# Shaping a nanobody to a charged patch of β-strands

A surface that mixes charged and nonpolar groups poses a chemical problem: a binder has to cover the nonpolar parts while replacing the water it strips from the polar ones. Our target, a bacterial auto-transporter adhesin head GIN domain-containing protein, offers such a site, with aspartates, lysines and an asparagine beside valine and leucine. All structures and binding effects here are computed rather than measured, and could be wrong.

Target sequence: MKKSRHFGLVILICFLTVGMGNMGESGVIDIPEPEKNYTATLVDQTDVSIDLEKFSFEGRTYFIGKLGRAEISIDFGKIDSVLFILQNDHVKAKINLKDGKALEILIDKGKNCYGISSFGNVRIEVQDIKKITLHGCEKGQSLQNNADQ

Starting nanobody: QVQLVESGGGLVQAGGSLKVSCAASGRTSDILVTAWFRQAPGKEREFVSGINRHGYTNYADSVKGRFTISRDNTKNTVSLQMDSLKPEDTAVYYCAAPTFLLGFSVDPSEYDYWGQGTQVTVSS

The two are predicted to dock like this:
């Protein structure tokens, strides 16, 4: 009972503040609010490059997939870059970790990644992604590829 | 789209030190790994050292403890400090970068961008 009352109050406040047409506008891609603000460069399968803020996998700041028969989650904070290879009914994610190690996991091809570009909100299925380069959590860094040191 | 230029080669006495540098230009944000290779006369190119964007390094066994790879992201340069040089270190030194590579590779065919090379000669 207590959780439903607080949830209802929050929803009411949001509706009153959004009445000026921000949330719920027709044609706006809704972006999940991830736990941390990761920036990334995403290259799609047609070689279009997009720089993103609030990058997420299904609203999360970790990838989930199969490592053999196990399900594994890989935190974005450990990841340098990912190459995605579409196979029949899944995507093979080849992951470079920041410490120089590598692993491969299988991700459902219909899962979505999200982010905010300079031109608007982005949603893309993993099957349409070629490569992701993660730039870490933004604390005074430029999206123009300031090197991490 | 990426150009690599080596500098700093030369002649040095055995036991001496030399620093070679690799300057990158073009789409340098696409460079995830930079590696040094060397080629002695009559030999195949061999991996010397590599560094990723986060500063993690790898070294060939023959140079561990003598060579130090480093990067300066503000100048888009990767440098190789070579100490305790031996005549066996005489070679043309090349910097290289891949389009994409898992970890580091000793295989030159995994690297797409190459510099022109800089000669290092170690006299006895």
């Amino acid at each position: 009972m207590k959780k439903s009352r607080h949830f209802g109050l929050v929803i009411l406040i949001c509706f009153l503040t959004v009445g000026m047409g921000n949330m719920g506008e027709s044609g706006v891609i809704d972006i999940p609010e991830p736990e941390k603000n990761y920036t990334a460069t995403l290259v799609d399968q047609t070689d279009v490059s997009i720089d993103l803020e609030k990058f997420s996998f299904e609203g999360r700041t970790y990838f989930i997939g199969k490592l053999g028969r196990a399900e594994i989650s890989i935190d974005f904070g450990k990841i340098d870059s990912v190459l995605f290879i579409l196979q029949n009914d899944h995507v093979k994610a080849k992951i470079n970790l920041k410490d120089g190690k590598a692993l491969e996991i299988l991700i459902d091809k219909g899962k979505n990644c999200y982010g905010i570009s300079s031109f608007g909100n982005v949603r893309i299925e993993v099957q349409d992604i070629k490569k992701i380069t993660l730039h870490g959590c933004e604390k005074g860094q430029s999206l123009q590829n300031n090197a991490d040191q | 789209q990426v150009q690599l230029v080596e500098s700093g080669g030369g002649l040095v006495q055995a036991g001496g030190s030399l620093k070679v540098s690799c300057a990158a230009s073009g789409r340098t944000s696409d460079i995830l790994v930079t590696a040094w290779f060397r080629q002695a006369p009559g030999k195949e190119r061999e991996f010397v050292s590599g560094i990723n964007r986060h500063g993690y390094t790898n070294y060939a066994d023959s140079v561990k403890g003598r060579f130090t790879i480093s990067r300066d992201n503000t100048k888009n340069t990767v440098s190789l400090q070579m100490d305790s040089l031996k005549p066996e270190d005489t070679a043309v030194y090349y910097c290289a970068a891949p389009t994409f590579l898992l970890g580091f590779s000793v295989d030159p065919s995994e690297y797409d961008y190459w510099g022109q090379g800089t000669q290092v000669t170690v006299s006895s």

Numbering is sequential along each chain, not by an antibody scheme. Substitutions always refer to the binder, and each step is compared with the working design, the best so far.

## CDR3 along the strands

We begin with T99P, which on its own appears to disfavor binding. The binder's T99 only grazes target K131, yet with proline the complex has no reliable pose. Proline's restricted backbone may not suit this point in CDR3.

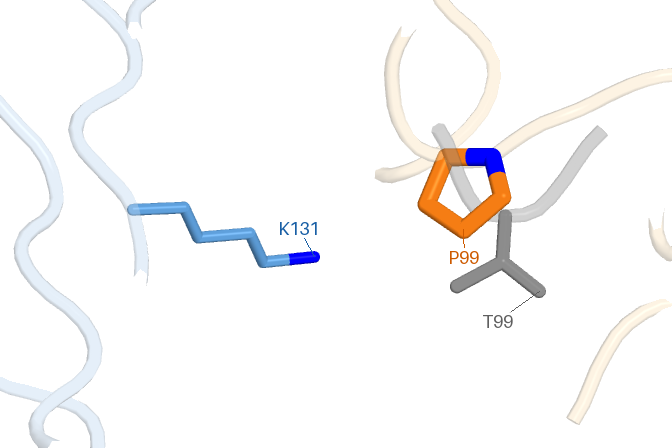
T99P near target K131, with the old side chain gray, the new one orange and target residues blue. The close-ups each come from a single predicted structure, whose polar contacts are dashed; the text goes by what most predictions agree on, which may be fewer bonds.

G103T yields a binder predicted to grip less firmly than the working design. Binder G103 hydrogen-bonds through its backbone to target N96, whereas the threonine variant cannot be placed with confidence. That close approach may depend on glycine's small size and flexibility.

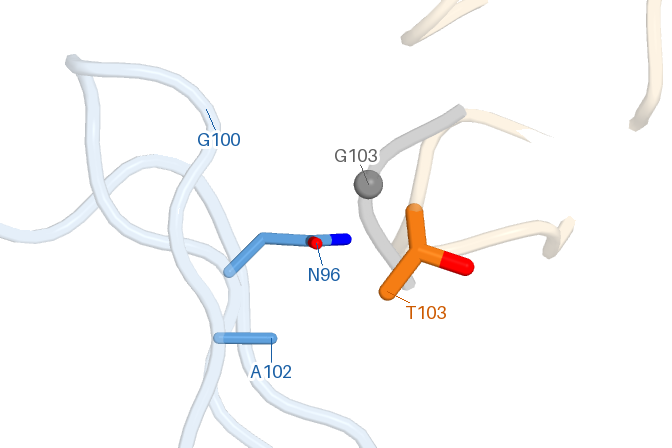
G103T laid onto the earlier pose, with target N96, G100 and A102.

Once T99Q+L102K is in the sequence, predicted affinity is lower, and the pose is uncertain. Binder L102 originally rests against target K94, I95, N96 and A102. A lysine there could be repelled by K94, though its effect cannot be separated from the glutamine's.

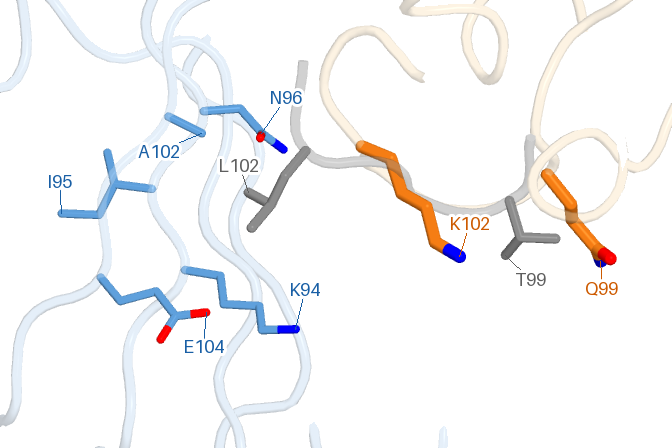
L102K and T99Q, with target K94, I95, N96, A102 and E104.

## The rim of the site

Modeling suggests that with Y56G the binder loses affinity. Y56, in CDR2, lies against the target's loop residues K98 and D99. Glycine removes the whole ring and leaves no dependable pose, so covering this loop probably matters.

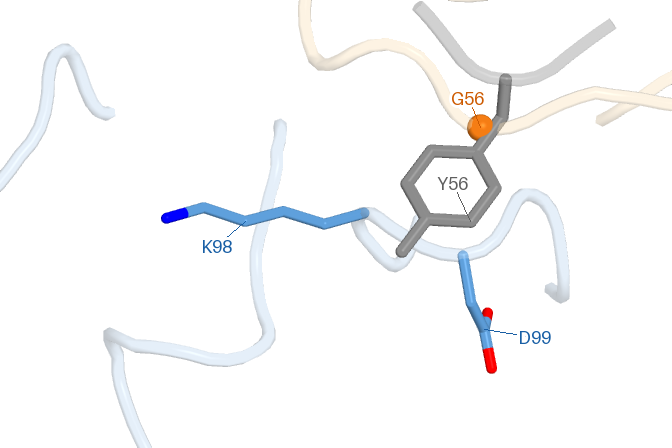
Y56G beside target K98 and D99.

The binder with T99D+V106D should bind more avidly than the working design. Binder position 99 goes from brushing target K131 to making a backbone hydrogen bond with it, while position 106 makes no lasting contact before or after. A negative charge near a lysine may also help, but neither substitution is tested alone. Both are carried forward.

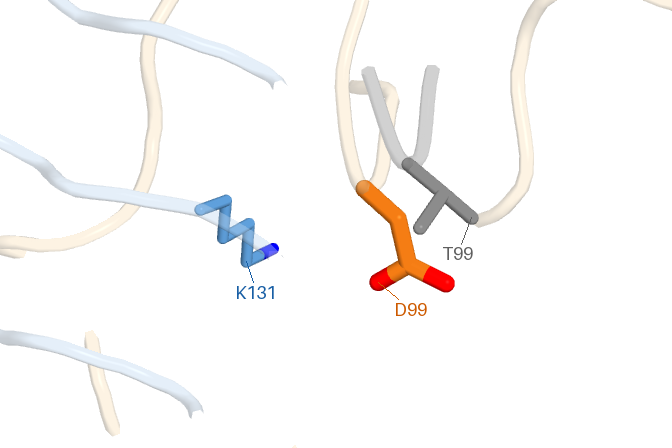
T99D beside target K131.

Taken together, R27L+G55M+L101T appears to disfavor binding. Beforehand, binder R27 hydrogen-bonds to target S49, G55 skims target A147, and the L101 backbone bonds to target N96. Leucine cannot reproduce arginine's side-chain hydrogen bonds, but without a trustworthy pose we cannot single out a cause.

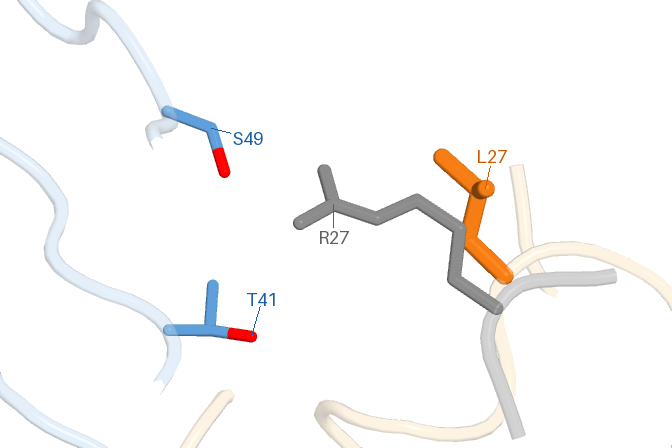
R27L laid onto the earlier pose, with target T41 and S49.

S29D+P98L yields a binder expected to grip far less firmly, with no well-defined pose. Binder S29 has only glancing contact with target T133 and H135, and P98 has no persistent contact. The contacts do not explain so large a loss.

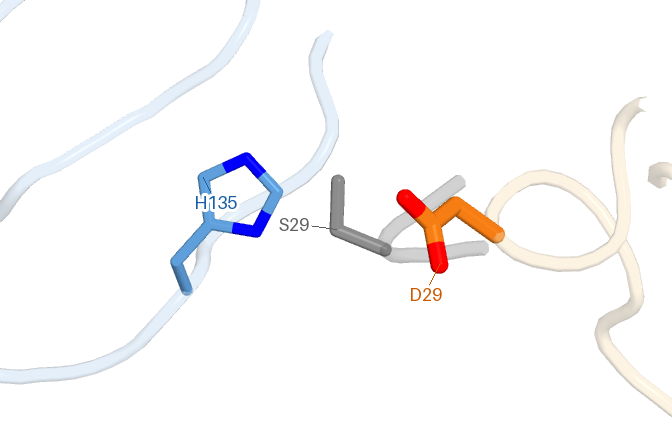
S29D beside target H135.

## Around target D80 and the neighboring loop

Once L32F+F104D+S105V is in the sequence, predicted affinity is much higher. Binder L32 sits against target S81; in a shifted pose, F32 lies against target D80 and N96, where its broad ring may cover the surface better. Binder F100 gains contact with target N96, and L102 trades target A102 for L83. Binder R53 gives up its hydrogen bonds to the backbone of target D80 and L134 but keeps its salt bridge to D80.

Binder positions 104 and 105 make no sustained contact in either form, though they could influence the shape of CDR3. The credit belongs to the set, and all three join the working design.

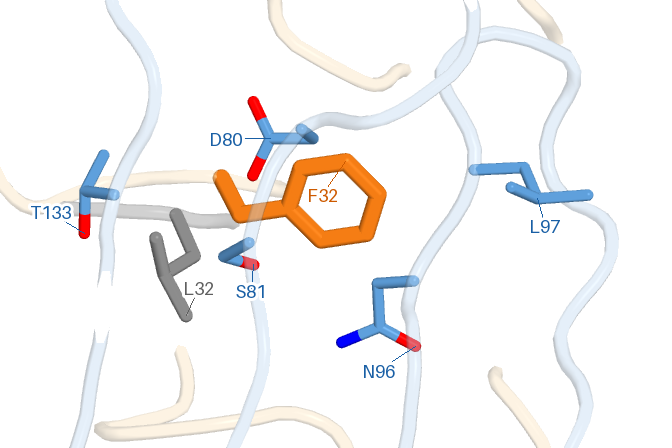
L32F among target D80, S81, N96, L97 and T133.

Modeling suggests that with N52L+L102W the binder loses much of its affinity. Binder N52 hydrogen-bonds to the backbone of target K98; leucine cannot, and leans on target D99 instead. W102 keeps leucine's contacts with target L83 and K94, including a backbone bond to K94, and adds I85, while binder F100 exchanges target K131 for K94. The extra nonpolar contact may not repay the lost hydrogen bond.

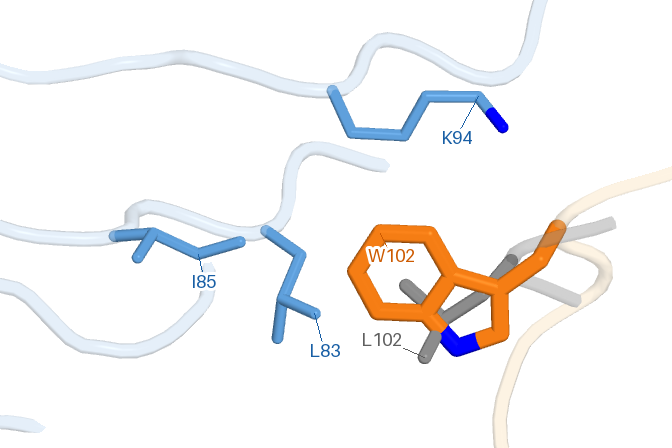
L102W against target L83, I85 and K94.

The binder with R27K+F32P+R53W should bind far less avidly, and its placement is unresolved. Binder R27 has no regular contact by now, but F32 covers target D80 and N96, and R53 pairs with D80. Removing both the ring and the charge plausibly undermines this side of the interface.

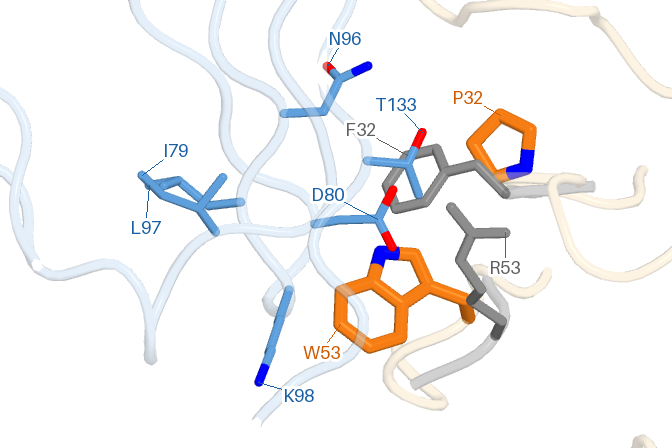
R53W and F32P laid onto the earlier pose, with target I79, D80, N96, L97, K98 and T133.

Taken on its own, N52K appears to disfavor binding strongly. The lysine bonds to the backbone of target G100 in place of K98, and the pose shifts. Binder R53 gains packing against target D80, but binder L101 loses its backbone bond to target N96. As with leucine, the original hydrogen bond is gone, suggesting that this position needs asparagine's short, polar reach.

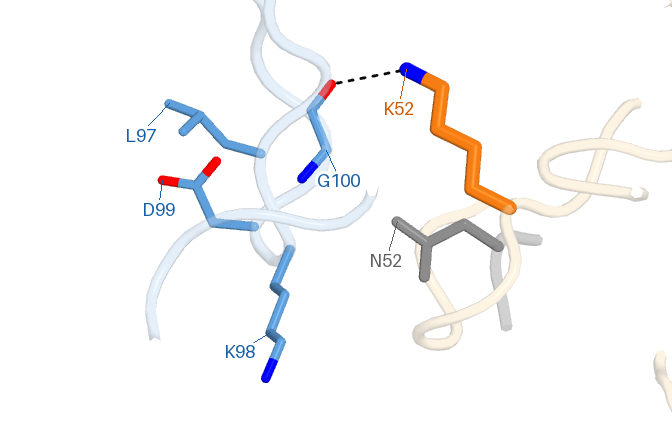
N52K near target L97, K98, D99 and G100.

## The center of CDR3 and its flanks

L101Y yields a binder predicted to grip far less firmly. The tyrosine retains the backbone bond to target N96 and adds packing against target N96 and G100. However, the pose moves and binder L102 leaves target L83. Accommodating the ring may cost more than its new contacts return.

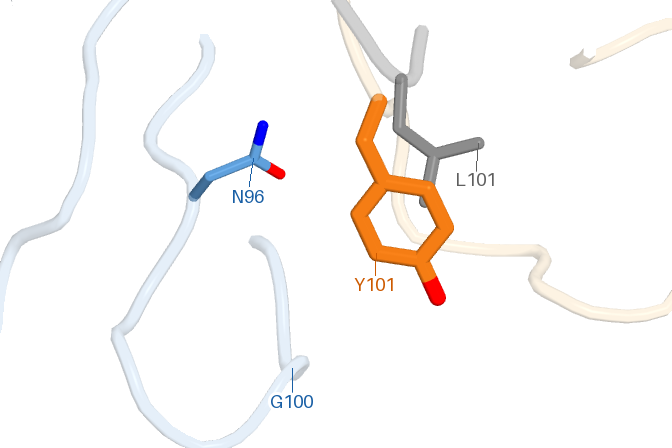
L101Y beside target N96 and G100.

Once F32I+R53Q+F100I is in the sequence, expected affinity is much lower, and no convincing pose emerges. Binder F100 spans target S81, V82, L83, N96 and K131, while F32 and R53 both meet target D80. Isoleucines offer less flat surface and glutamine cannot form a salt bridge; any of these losses could contribute.

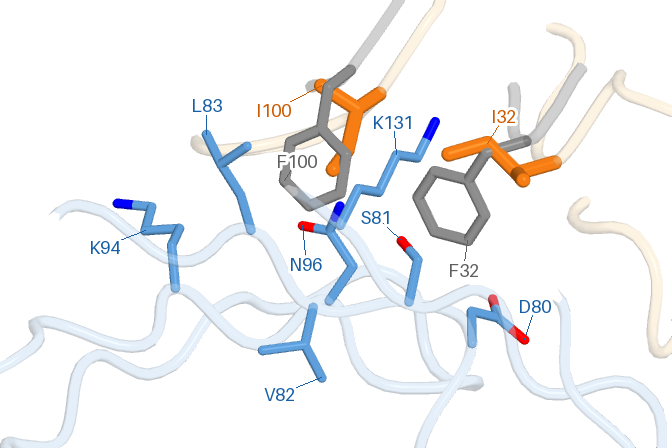
F100I and F32I, with target D80, S81, V82, L83, K94, N96 and K131.

Modeling suggests that with R53G+Y56M+L102N the binder loses a great deal of affinity, and the arrangement becomes uncertain. The set removes the arginine paired with target D80, the ring against target D99, and the leucine against target L83 and K94. We cannot apportion the loss among them.

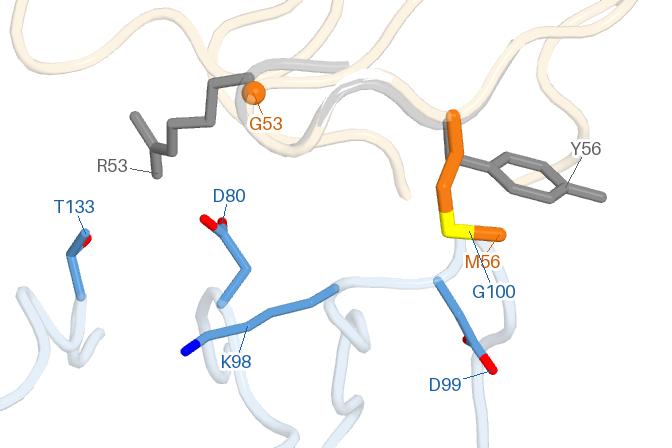
Y56M and R53G laid onto the earlier pose, with target D80, K98, D99, G100 and T133.

The binder with F100W should bind far less avidly than the working design. Tryptophan keeps contact with target V82, L83 and K131 but loses S81 and N96. As the pose shifts, binder L101 loses its backbone bond to target N96, and L102 parts from target L83. The larger ring seems to fit poorly and unseat its neighbors.

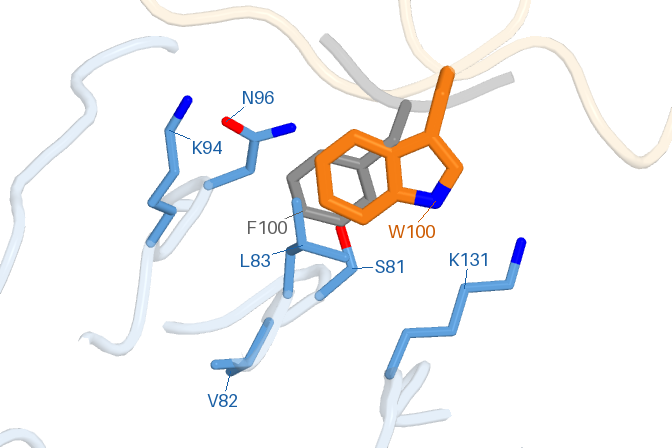
F100W among target S81, V82, L83, K94, N96 and K131.

As a set, R53E+H54D+L102F appears to disfavor binding strongly and gives no reliable pose. Binder R53 forms a salt bridge with target D80, and H54 hydrogen-bonds to D80 while lying against it and target K98. Two acidic replacements would probably repel that aspartate. The effect of enlarging binder L102, beside target L83 and K94, is not isolated.

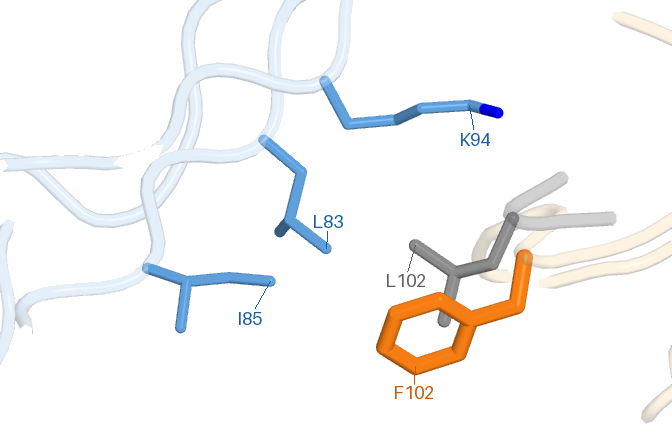
L102F laid onto the earlier pose, with target L83, I85 and K94.

P98L yields a binder predicted to grip more firmly, and it is kept. Neither proline nor leucine holds a contact with the target, but binder F100 gains target K94 while L102 loses target L83. The effect is presumably indirect, perhaps through a freer CDR3 backbone. The earlier loss with S29D+P98L may therefore reflect S29D or the different surrounding sequence.

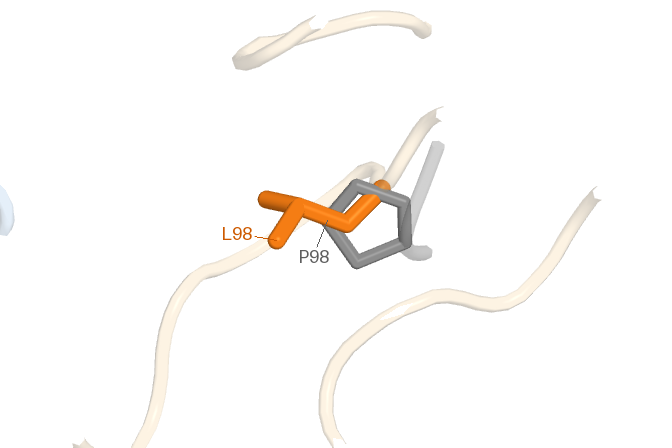
P98L, with no target residue close enough to be drawn.

## The interface as a whole

The best design overall carries L32F+P98L+T99D+F104D+S105V+V106D. It is predicted to bind far better than the starting nanobody, and its interface is modeled with confidence.

Final sequence: QVQLVESGGGLVQAGGSLKVSCAASGRTSDIFVTAWFRQAPGKEREFVSGINRHGYTNYADSVKGRFTISRDNTKNTVSLQMDSLKPEDTAVYYCAALDFLLGDVDDPSEYDYWGQGTQVTVSS

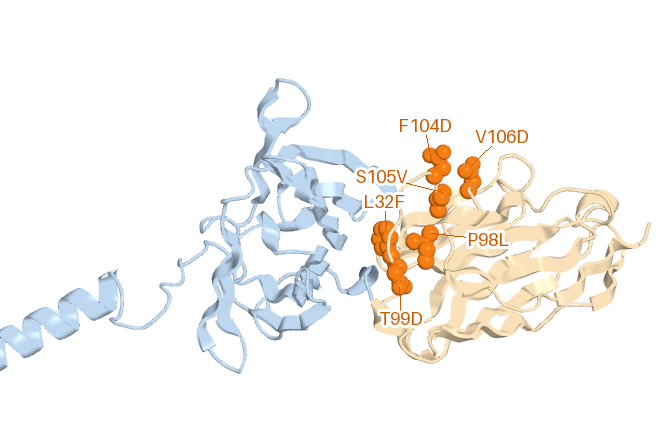
The final complex, with the target pale blue, the binder pale orange and side chains that differ from the start as orange spheres.

At target D80, the predictions favor a positive charge and a hydrogen-bond partner, supplied by binder R53 and H54, with the ring of F32 covering D80 and N96. At the target's K98–D99 loop, they favor a short polar side chain at binder position 52 to reach the backbone, and an aromatic cover at 56.

Across target S81, V82, L83, K94 and N96, they favor phenylalanine at binder position 100. Next to it, leucine at 101 holds a backbone bond to target N96, and glycine is preferred to threonine at 103. Leucine remains the choice at 102, although its replacements are only tested in combination.

The predictions argue against proline at binder position 99, longer side chains at 52, and bulkier rings at 100 or 101. Less directly, they warn against removing or reversing the positive charge facing target D80. Added contact surface is a poor trade here when it displaces the hydrogen bonds and packing already in place.